# Designing a minibinder against an alphaproteobacterial FAD-binding oxidoreductase

The target, an FAD-binding oxidoreductase from Alphaproteobacteria: MFGLKFGARRLAVEGEVVTARLNARLQPIDRGDYFEDPLDEALRELSLGAVTGGGTQLAEEPAGIAYCDLEIVVESASETTLQAIIARLEQLGAPKGSKLIIEATGAEIPFGRHEGLALYLNGTELPDDVYASCDVNHVILELDRLMGEKGKFKGHWEGSRDTGLYCYGPSFADMKAAIEPLLSDYPLCQKARVEQIA

The starting minibinder: MMSEEELKERLAEVFQEFQDEKISQKELKEKVKEIVDEFIEENGLKIEEEEREKIIDKFIRRFGRELTEEYFEEVFKMLLKFLYEKNR

The two are predicted to dock like this:
Amino acid sequence: MFGLKFGARRLAVEGEVVTARLNARLQPIDRGDYFEDPLDEALRELSLGAVTGGGTQLAEEPAGIAYCDLEIVVESASETTLQAIIARLEQLGAPKGSKLIIEATGAEIPFGRHEGLALYLNGTELPDDVYASCDVNHVILELDRLMGEKGKFKGHWEGSRDTGLYCYGPSFADMKAAIEPLLSDYPLCQKARVEQIA
Amino acid sequence: MMSEEELKERLAEVFQEFQDEKISQKELKEKVKEIVDEFIEENGLKIEEEEREKIIDKFIRRFGRELTEEYFEEVFKMLLKFLYEKNR
Repeated sequence: MFGLKFGARRLAVEGEVVTARLNARLQPIDRGDYFEDPLDEALRELSLGAVTGGGTQLAEEPAGIAYCDLEIVVESASETTLQAIIARLEQLGAPKGSKLIIEATGAEIPFGRHEGLALYLNGTELPDDVYASCDVNHVILELDRLMGEKGKFKGHWEGSRDTGLYCYGPSFADMKAAIEPLLSDYPLCQKARVEQIA
Repeated sequence: MMSEEELKERLAEVFQEFQDEKISQKELKEKVKEIVDEFIEENGLKIEEEEREKIIDKFIRRFGRELTEEYFEEVFKMLLKFLYEKNR
């Protein structure tokens, strides 16, 4: 099932268009840093194509972000080229629930192996002195420190009632277990929710 | 001398014109280049032409189909970061 598309206009390009829809809650800068730029470099190095655009699809709170699209132009959307795109995106950590969309035919190819974790910090129900003395940036640094190689903080969304912090890695269960000390010990994490998002 | 705020406003106008289909893709790239080059020259930045082209391409690519004021602000900060990092 296709998600909703926003935006009035795409950049015109020559070649065959492939959209990589990533099941990842990344704002445009993170989408670029983690996926667009490394994929573009690889495609140009192999003379297969280029990344020519993208988008971050908004969602209702508390998620704020539904998915990211990368717009890719290739000389030919052959099986070999599509598998090269998938392989690189999976090496870069593409999550489960991602897919390629071949724009000419509408064909979809699922891919992705990483899982995702959302940590929703409670932005409204904690004592005022917690908000005055605690820092979301500390939470972000601790997420990365505790997860180590098991995961990485990659995205966020500031909602009206929650702050969503989005992490990805090979295993949701491993990420959740790794961050339990932070959830137990840091006051800003009280009344927080953890959810598997990929 | 073009300020960072003026640069932001002029770039936002050009992207809105492109989204409104008032200018072509070629015109979008030309106008963005003109505005960024003007900022570079007026602020005394020294950035090689090849690096300018890479920065402009990344800036344009980042916006994609989802244009909101929040995302524009974030991507604009990235543009400034790239310009200052490549300044000699």

Every structure and every effect on binding described here is a computed prediction, not an experimental measurement.

## The binder's first helix and middle loop

What does I47V do in the loop between binder helices 2 and 3? This candidate ties in silico with the running best, which is the starting design. Valine is one carbon smaller, and neither version can be placed reliably on the target.

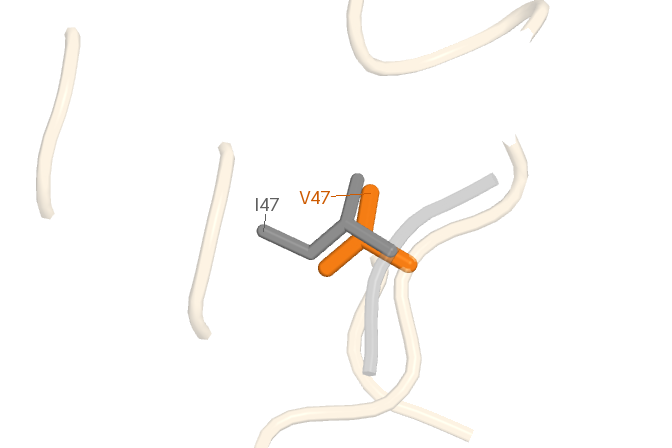
I47V, with the old side chain gray, the new one orange and no target residue (blue in the close-ups) near enough to draw. Only one of the repeated predictions is pictured each time, with dashes for its possible hydrogen bonds; some don't hold up in repeat predictions, and the text doesn't count them.

How does Q19A, in helix 1, fare? It performs about the same and is not kept. Trimming glutamine to a methyl group leaves the binding mode unresolved.

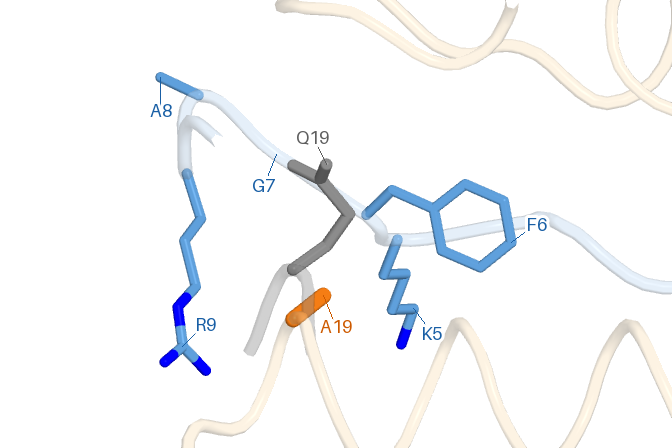
Q19A beside target residues K5 to R9.

What about E48S, back in the loop? It too is level with the running best. Removing this negative charge brings no defined pose.

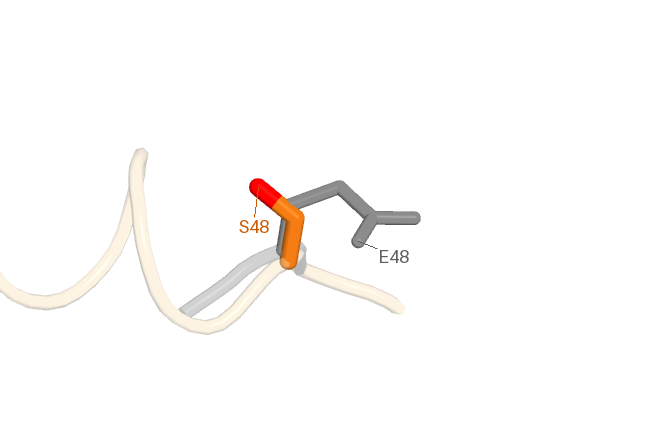
E48S, with the old binder laid onto the new pose.

## Around binder helices 3 and 4

What happens with F18E/R61N/R62E? The candidate underperforms in silico. Helix 1 trades an aromatic ring for an acid, and helix 3 loses two arginines. The shift toward negative charge may be unfavorable, but the three effects cannot be separated.

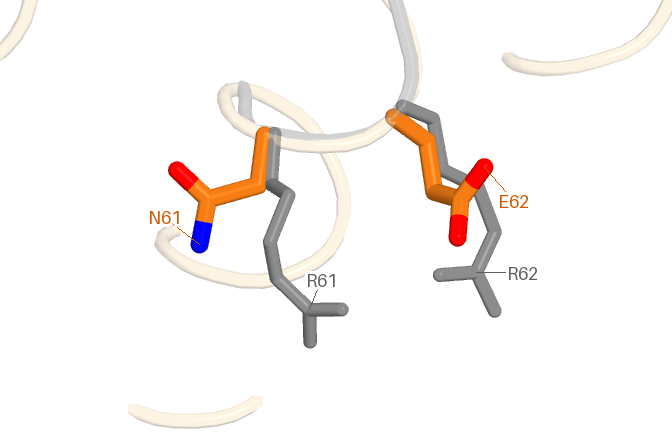
R61N/R62E, with the old binder laid onto the new pose.

How does E70F, in helix 4, compare? It makes no appreciable difference. With a hydrophobic ring replacing the acid, the binder's placement stays uncertain.

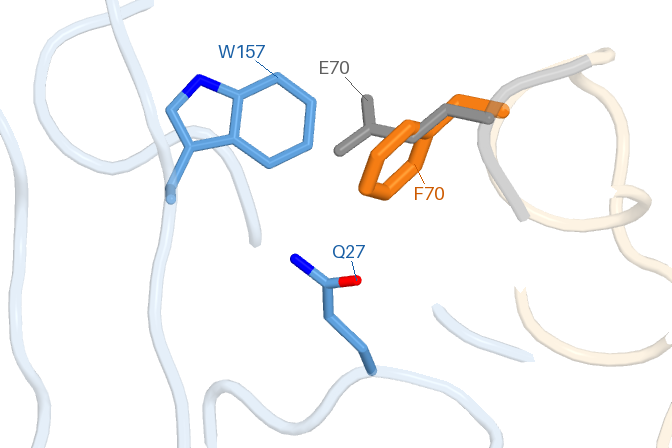
E70F with target Q27 and W157.

What does R62Q do alone? It underperforms the running best in silico. Glutamine is polar but neutral, so arginine's charge or reach may matter, although no trustworthy pose shows a partner.

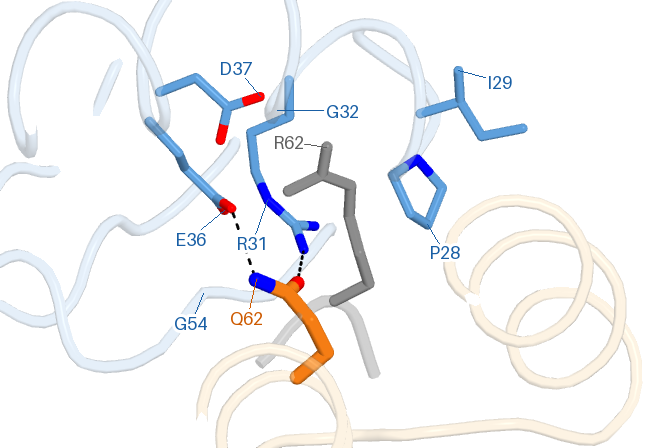
R62Q with target residues including G32, E36 and D37.

And K58L/R62F/E70D? This combination also underperforms in silico. Two positive side chains on helix 3 turn hydrophobic, and an acid on helix 4 shortens. Losing binder R62 could be responsible, but the other mutations may contribute.

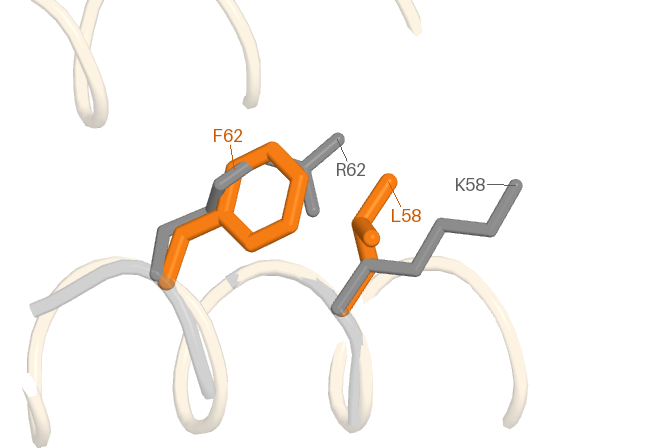
K58L/R62F, with the old binder laid onto the new pose.

What comes of three leucines, R61L/R65L/Y71L? In silico, the candidate underperforms. Leucine offers neither the charge of the helix 3 arginines nor the ring of the helix 4 tyrosine, and which loss matters is unclear.

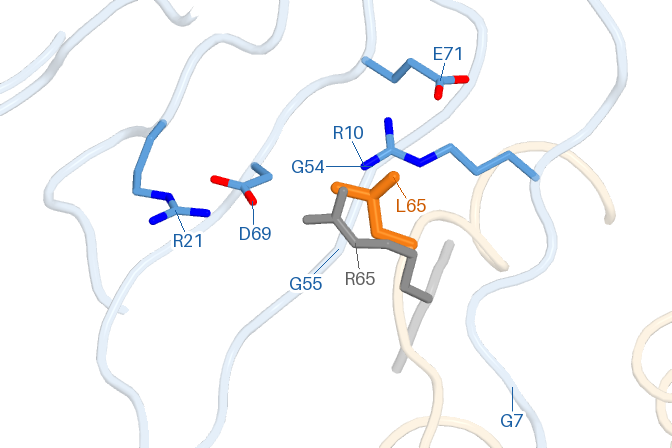
R65L with target residues including R10, G54 and G55.

How does Q25F/R61N/T68Y do? It underperforms in silico. Helix 2 and the last loop gain aromatic rings while binder R61 is again replaced. Without a dependable model of the complex, contacts cannot explain the result.

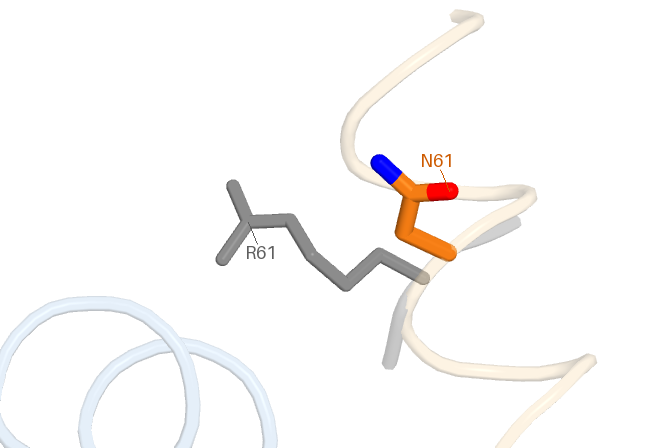
R61N, with the old binder laid onto the new pose.

What is the effect of Y71N by itself? This single mutation underperforms in silico. A small amide replaces a broad aromatic surface, suggesting that tyrosine's size or ring is useful on helix 4.

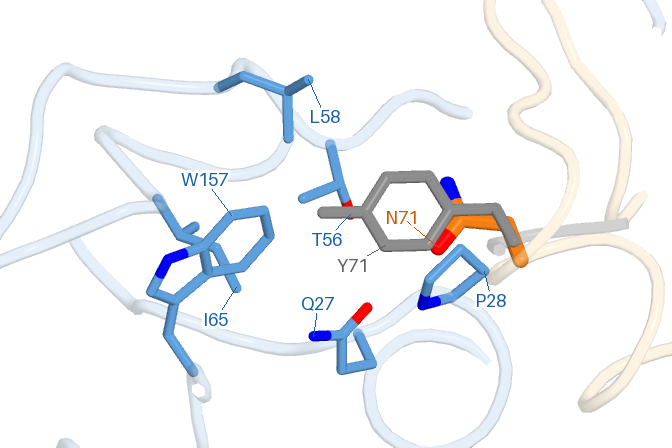
Y71N with target residues including Q27, P28 and W157.

What if helix 3 carries R62W? The running best outperforms it in silico. Neither bulky tryptophan nor polar glutamine stands in for arginine, which points to positive charge as the useful property.

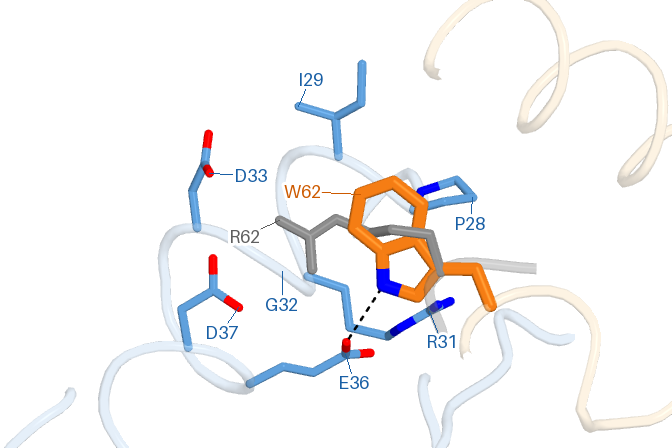
R62W with target residues including D33, E36 and D37.

Where does K58Y/E66D/V75R land? It underperforms in silico. Helix 3 loses a charge, a loop acid shortens, and a hydrophobic position in helix 4 becomes charged. Either folding or binding could suffer, and the uncertain pose cannot distinguish them.

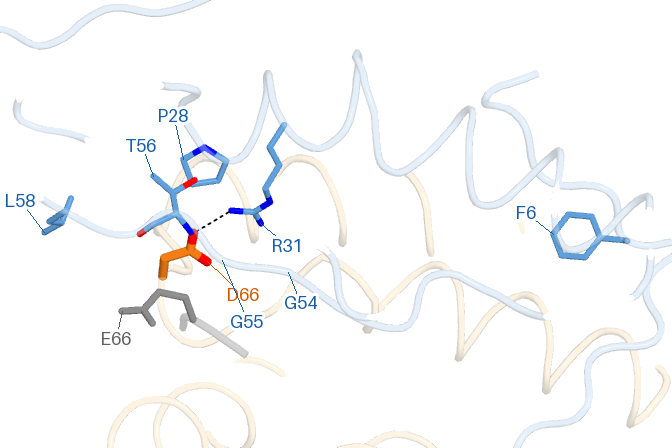
E66D with target residues including F6, P28 and R31.

What follows from I60M/R61Y/Y71G? The candidate underperforms in silico, so the starting design remains the running best. Alongside two changes in helix 3, glycine removes the binder's Y71 ring and may loosen helix 4. That agrees with Y71N without isolating a cause.

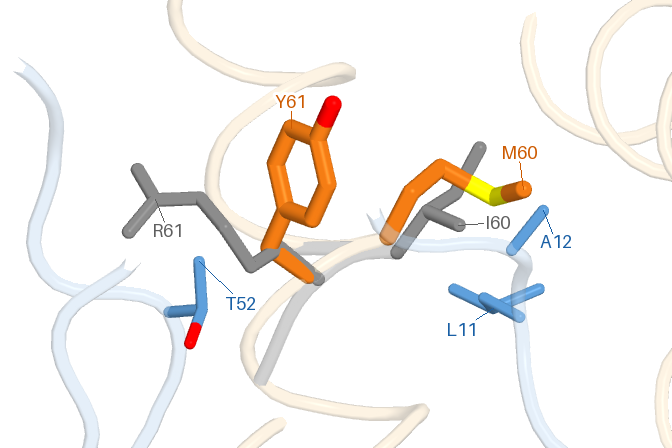
I60M/R61Y near target L11, A12 and T52, with the old binder laid onto the new pose.

## Binder helices 1, 2 and 4

What does Q19A/Q25E/E38K do across the first two helices? It outperforms the starting design in silico and becomes the running best. Where no reliable pose existed, one now emerges. Binder A19 rests against target F6, while binder E25 lies against target L11 and hydrogen-bonds to the backbone of A12. Binder K38 has no consistent contact with the target.

Alanine plausibly leaves room for the phenyl ring, and glutamate can offer its carbon stem to leucine while accepting a backbone hydrogen bond. Yet Q19A alone makes no difference, so the gain appears to need at least one of the other mutations.

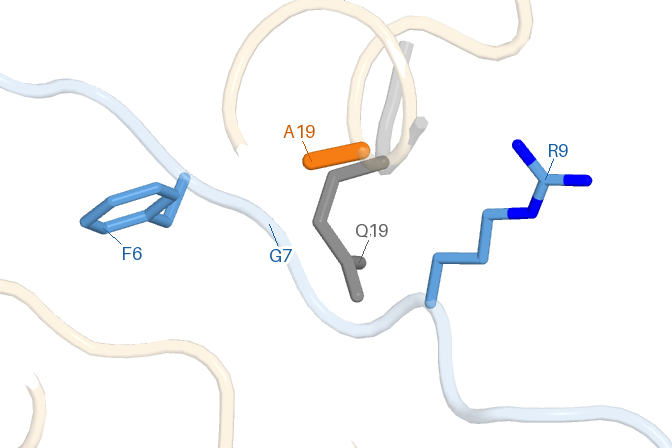
Q19A with target F6, G7 and R9, the old binder laid onto the new pose.

How does adding K77L in helix 4 play out? It outperforms the running best by a wide margin in silico and is carried forward. Neither lysine nor leucine steadily touches the target here, but contacts shift elsewhere. Binder L67 gains a backbone-to-backbone hydrogen bond with target G7, and binder R62 moves its packing from target D37 to D33. Leucine favors helices and may steady the binder's fold, though this indirect explanation is only an inference.

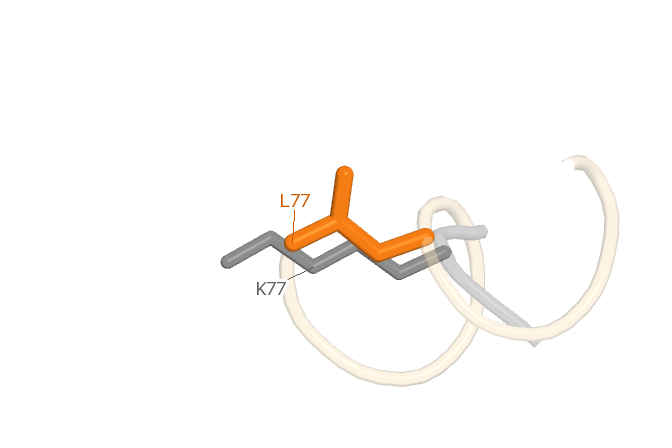
K77L, with no target residue near enough to draw.

## Binder helices 2 and 3 and the loop between them

What does R65A do at the end of helix 3? It underperforms heavily in silico and is discarded. In the running best, binder R65 forms salt bridges with target E36, D37 and D40, and fits against E36, D40 and the strand residues V51, T52 and G53. It also hydrogen-bonds to the backbone of target V51, and its own backbone pairs with that of G54.

With alanine, the complex no longer has a well-defined arrangement. A methyl group can neither reach nor neutralize those acids, so arginine probably anchors the binder across the target's helix and strand.

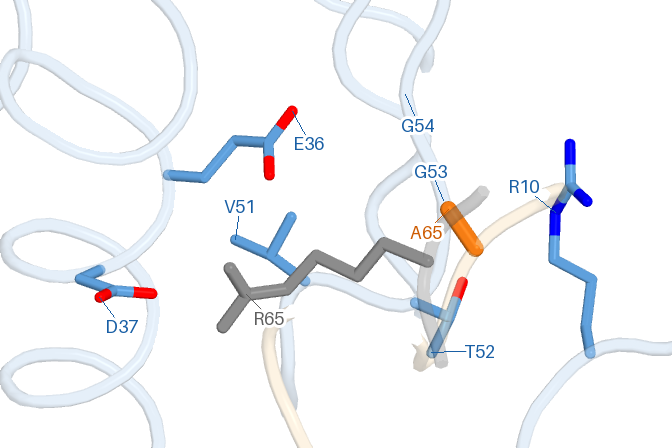
R65A laid onto the earlier design's pose, with target residues including E36, D37, V51 and G54.

What about reversing a charge on helix 2 with K26E? The result is about even in silico, and the running best stands. Neither side chain holds a contact with the target. The salt bridge from binder K58 to target E41 disappears, apparently at little cost.

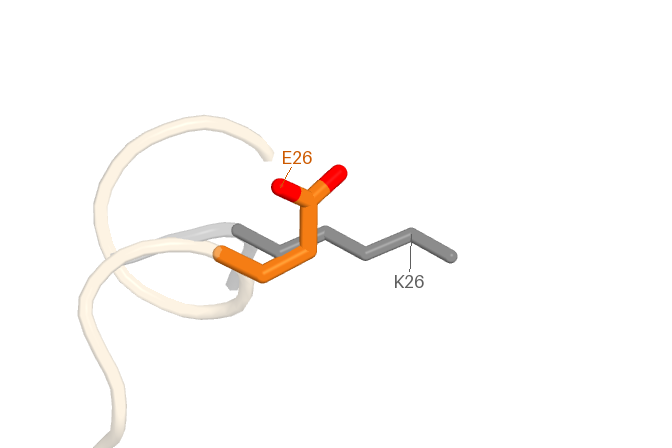
K26E, with no target residue within drawing range.

How does E48S fare in this background? It again ties with the running best and is not kept. This loop position makes no lasting target contact as either glutamate or serine. Binder K58 again loses its bridge to target E41, further suggesting that the pair is dispensable.

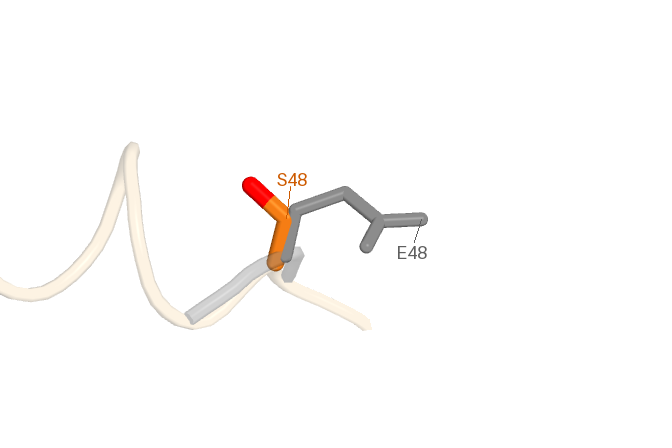
E48S, with no target residue close enough to show.

## The whole interface

The best design overall carries Q19A/Q25E/E38K/K77L and far outperforms the start in silico: MMSEEELKERLAEVFQEFADEKISEKELKEKVKEIVDKFIEENGLKIEEEEREKIIDKFIRRFGRELTEEYFEEVFLMLLKFLYEKNR

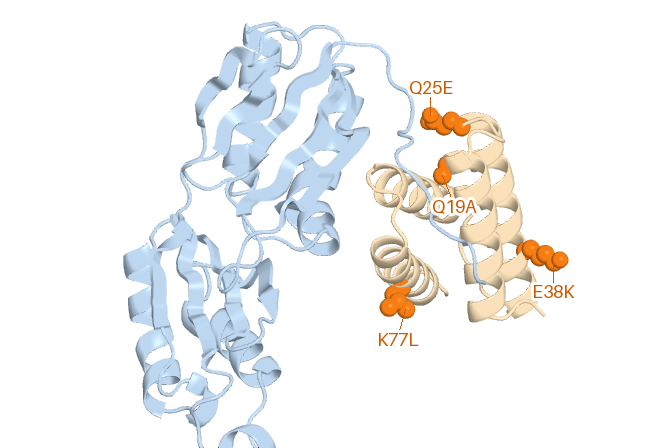
The final complex, with the target pale blue, the binder pale orange and the side chains changed by Q19A/Q25E/E38K/K77L as orange spheres.

What does this target want from a binder? The predictions favor arginines on binder helix 3 facing the target's acidic helix. Binder R65 has the strongest support, followed by R62, which forms salt bridges with target D33 and D37. Binder R61 pairs with target D40, but sits near the like-charged R44 and is never tested alone.

The models also favor hydrophobic cover for the target's N-terminal loop. Binder F15, A19, F63, L67 and F72 surround target F6, while binder F18 meets R9 and L11. Hydrogen bonds from binder Q16, E25 and L67 secure that loop's backbone. On helix 4, an aromatic residue at binder position 71 appears to suit target P28 and I29. Of these contacts, only the tyrosine's importance is backed by a single mutation.

The predictions therefore favor keeping A19, E25 and K38 as a set, along with leucine at 77, even though it has no steady target contact. They argue against shortening R65, replacing R62 with a neutral or acidic residue, or giving up the ring of Y71.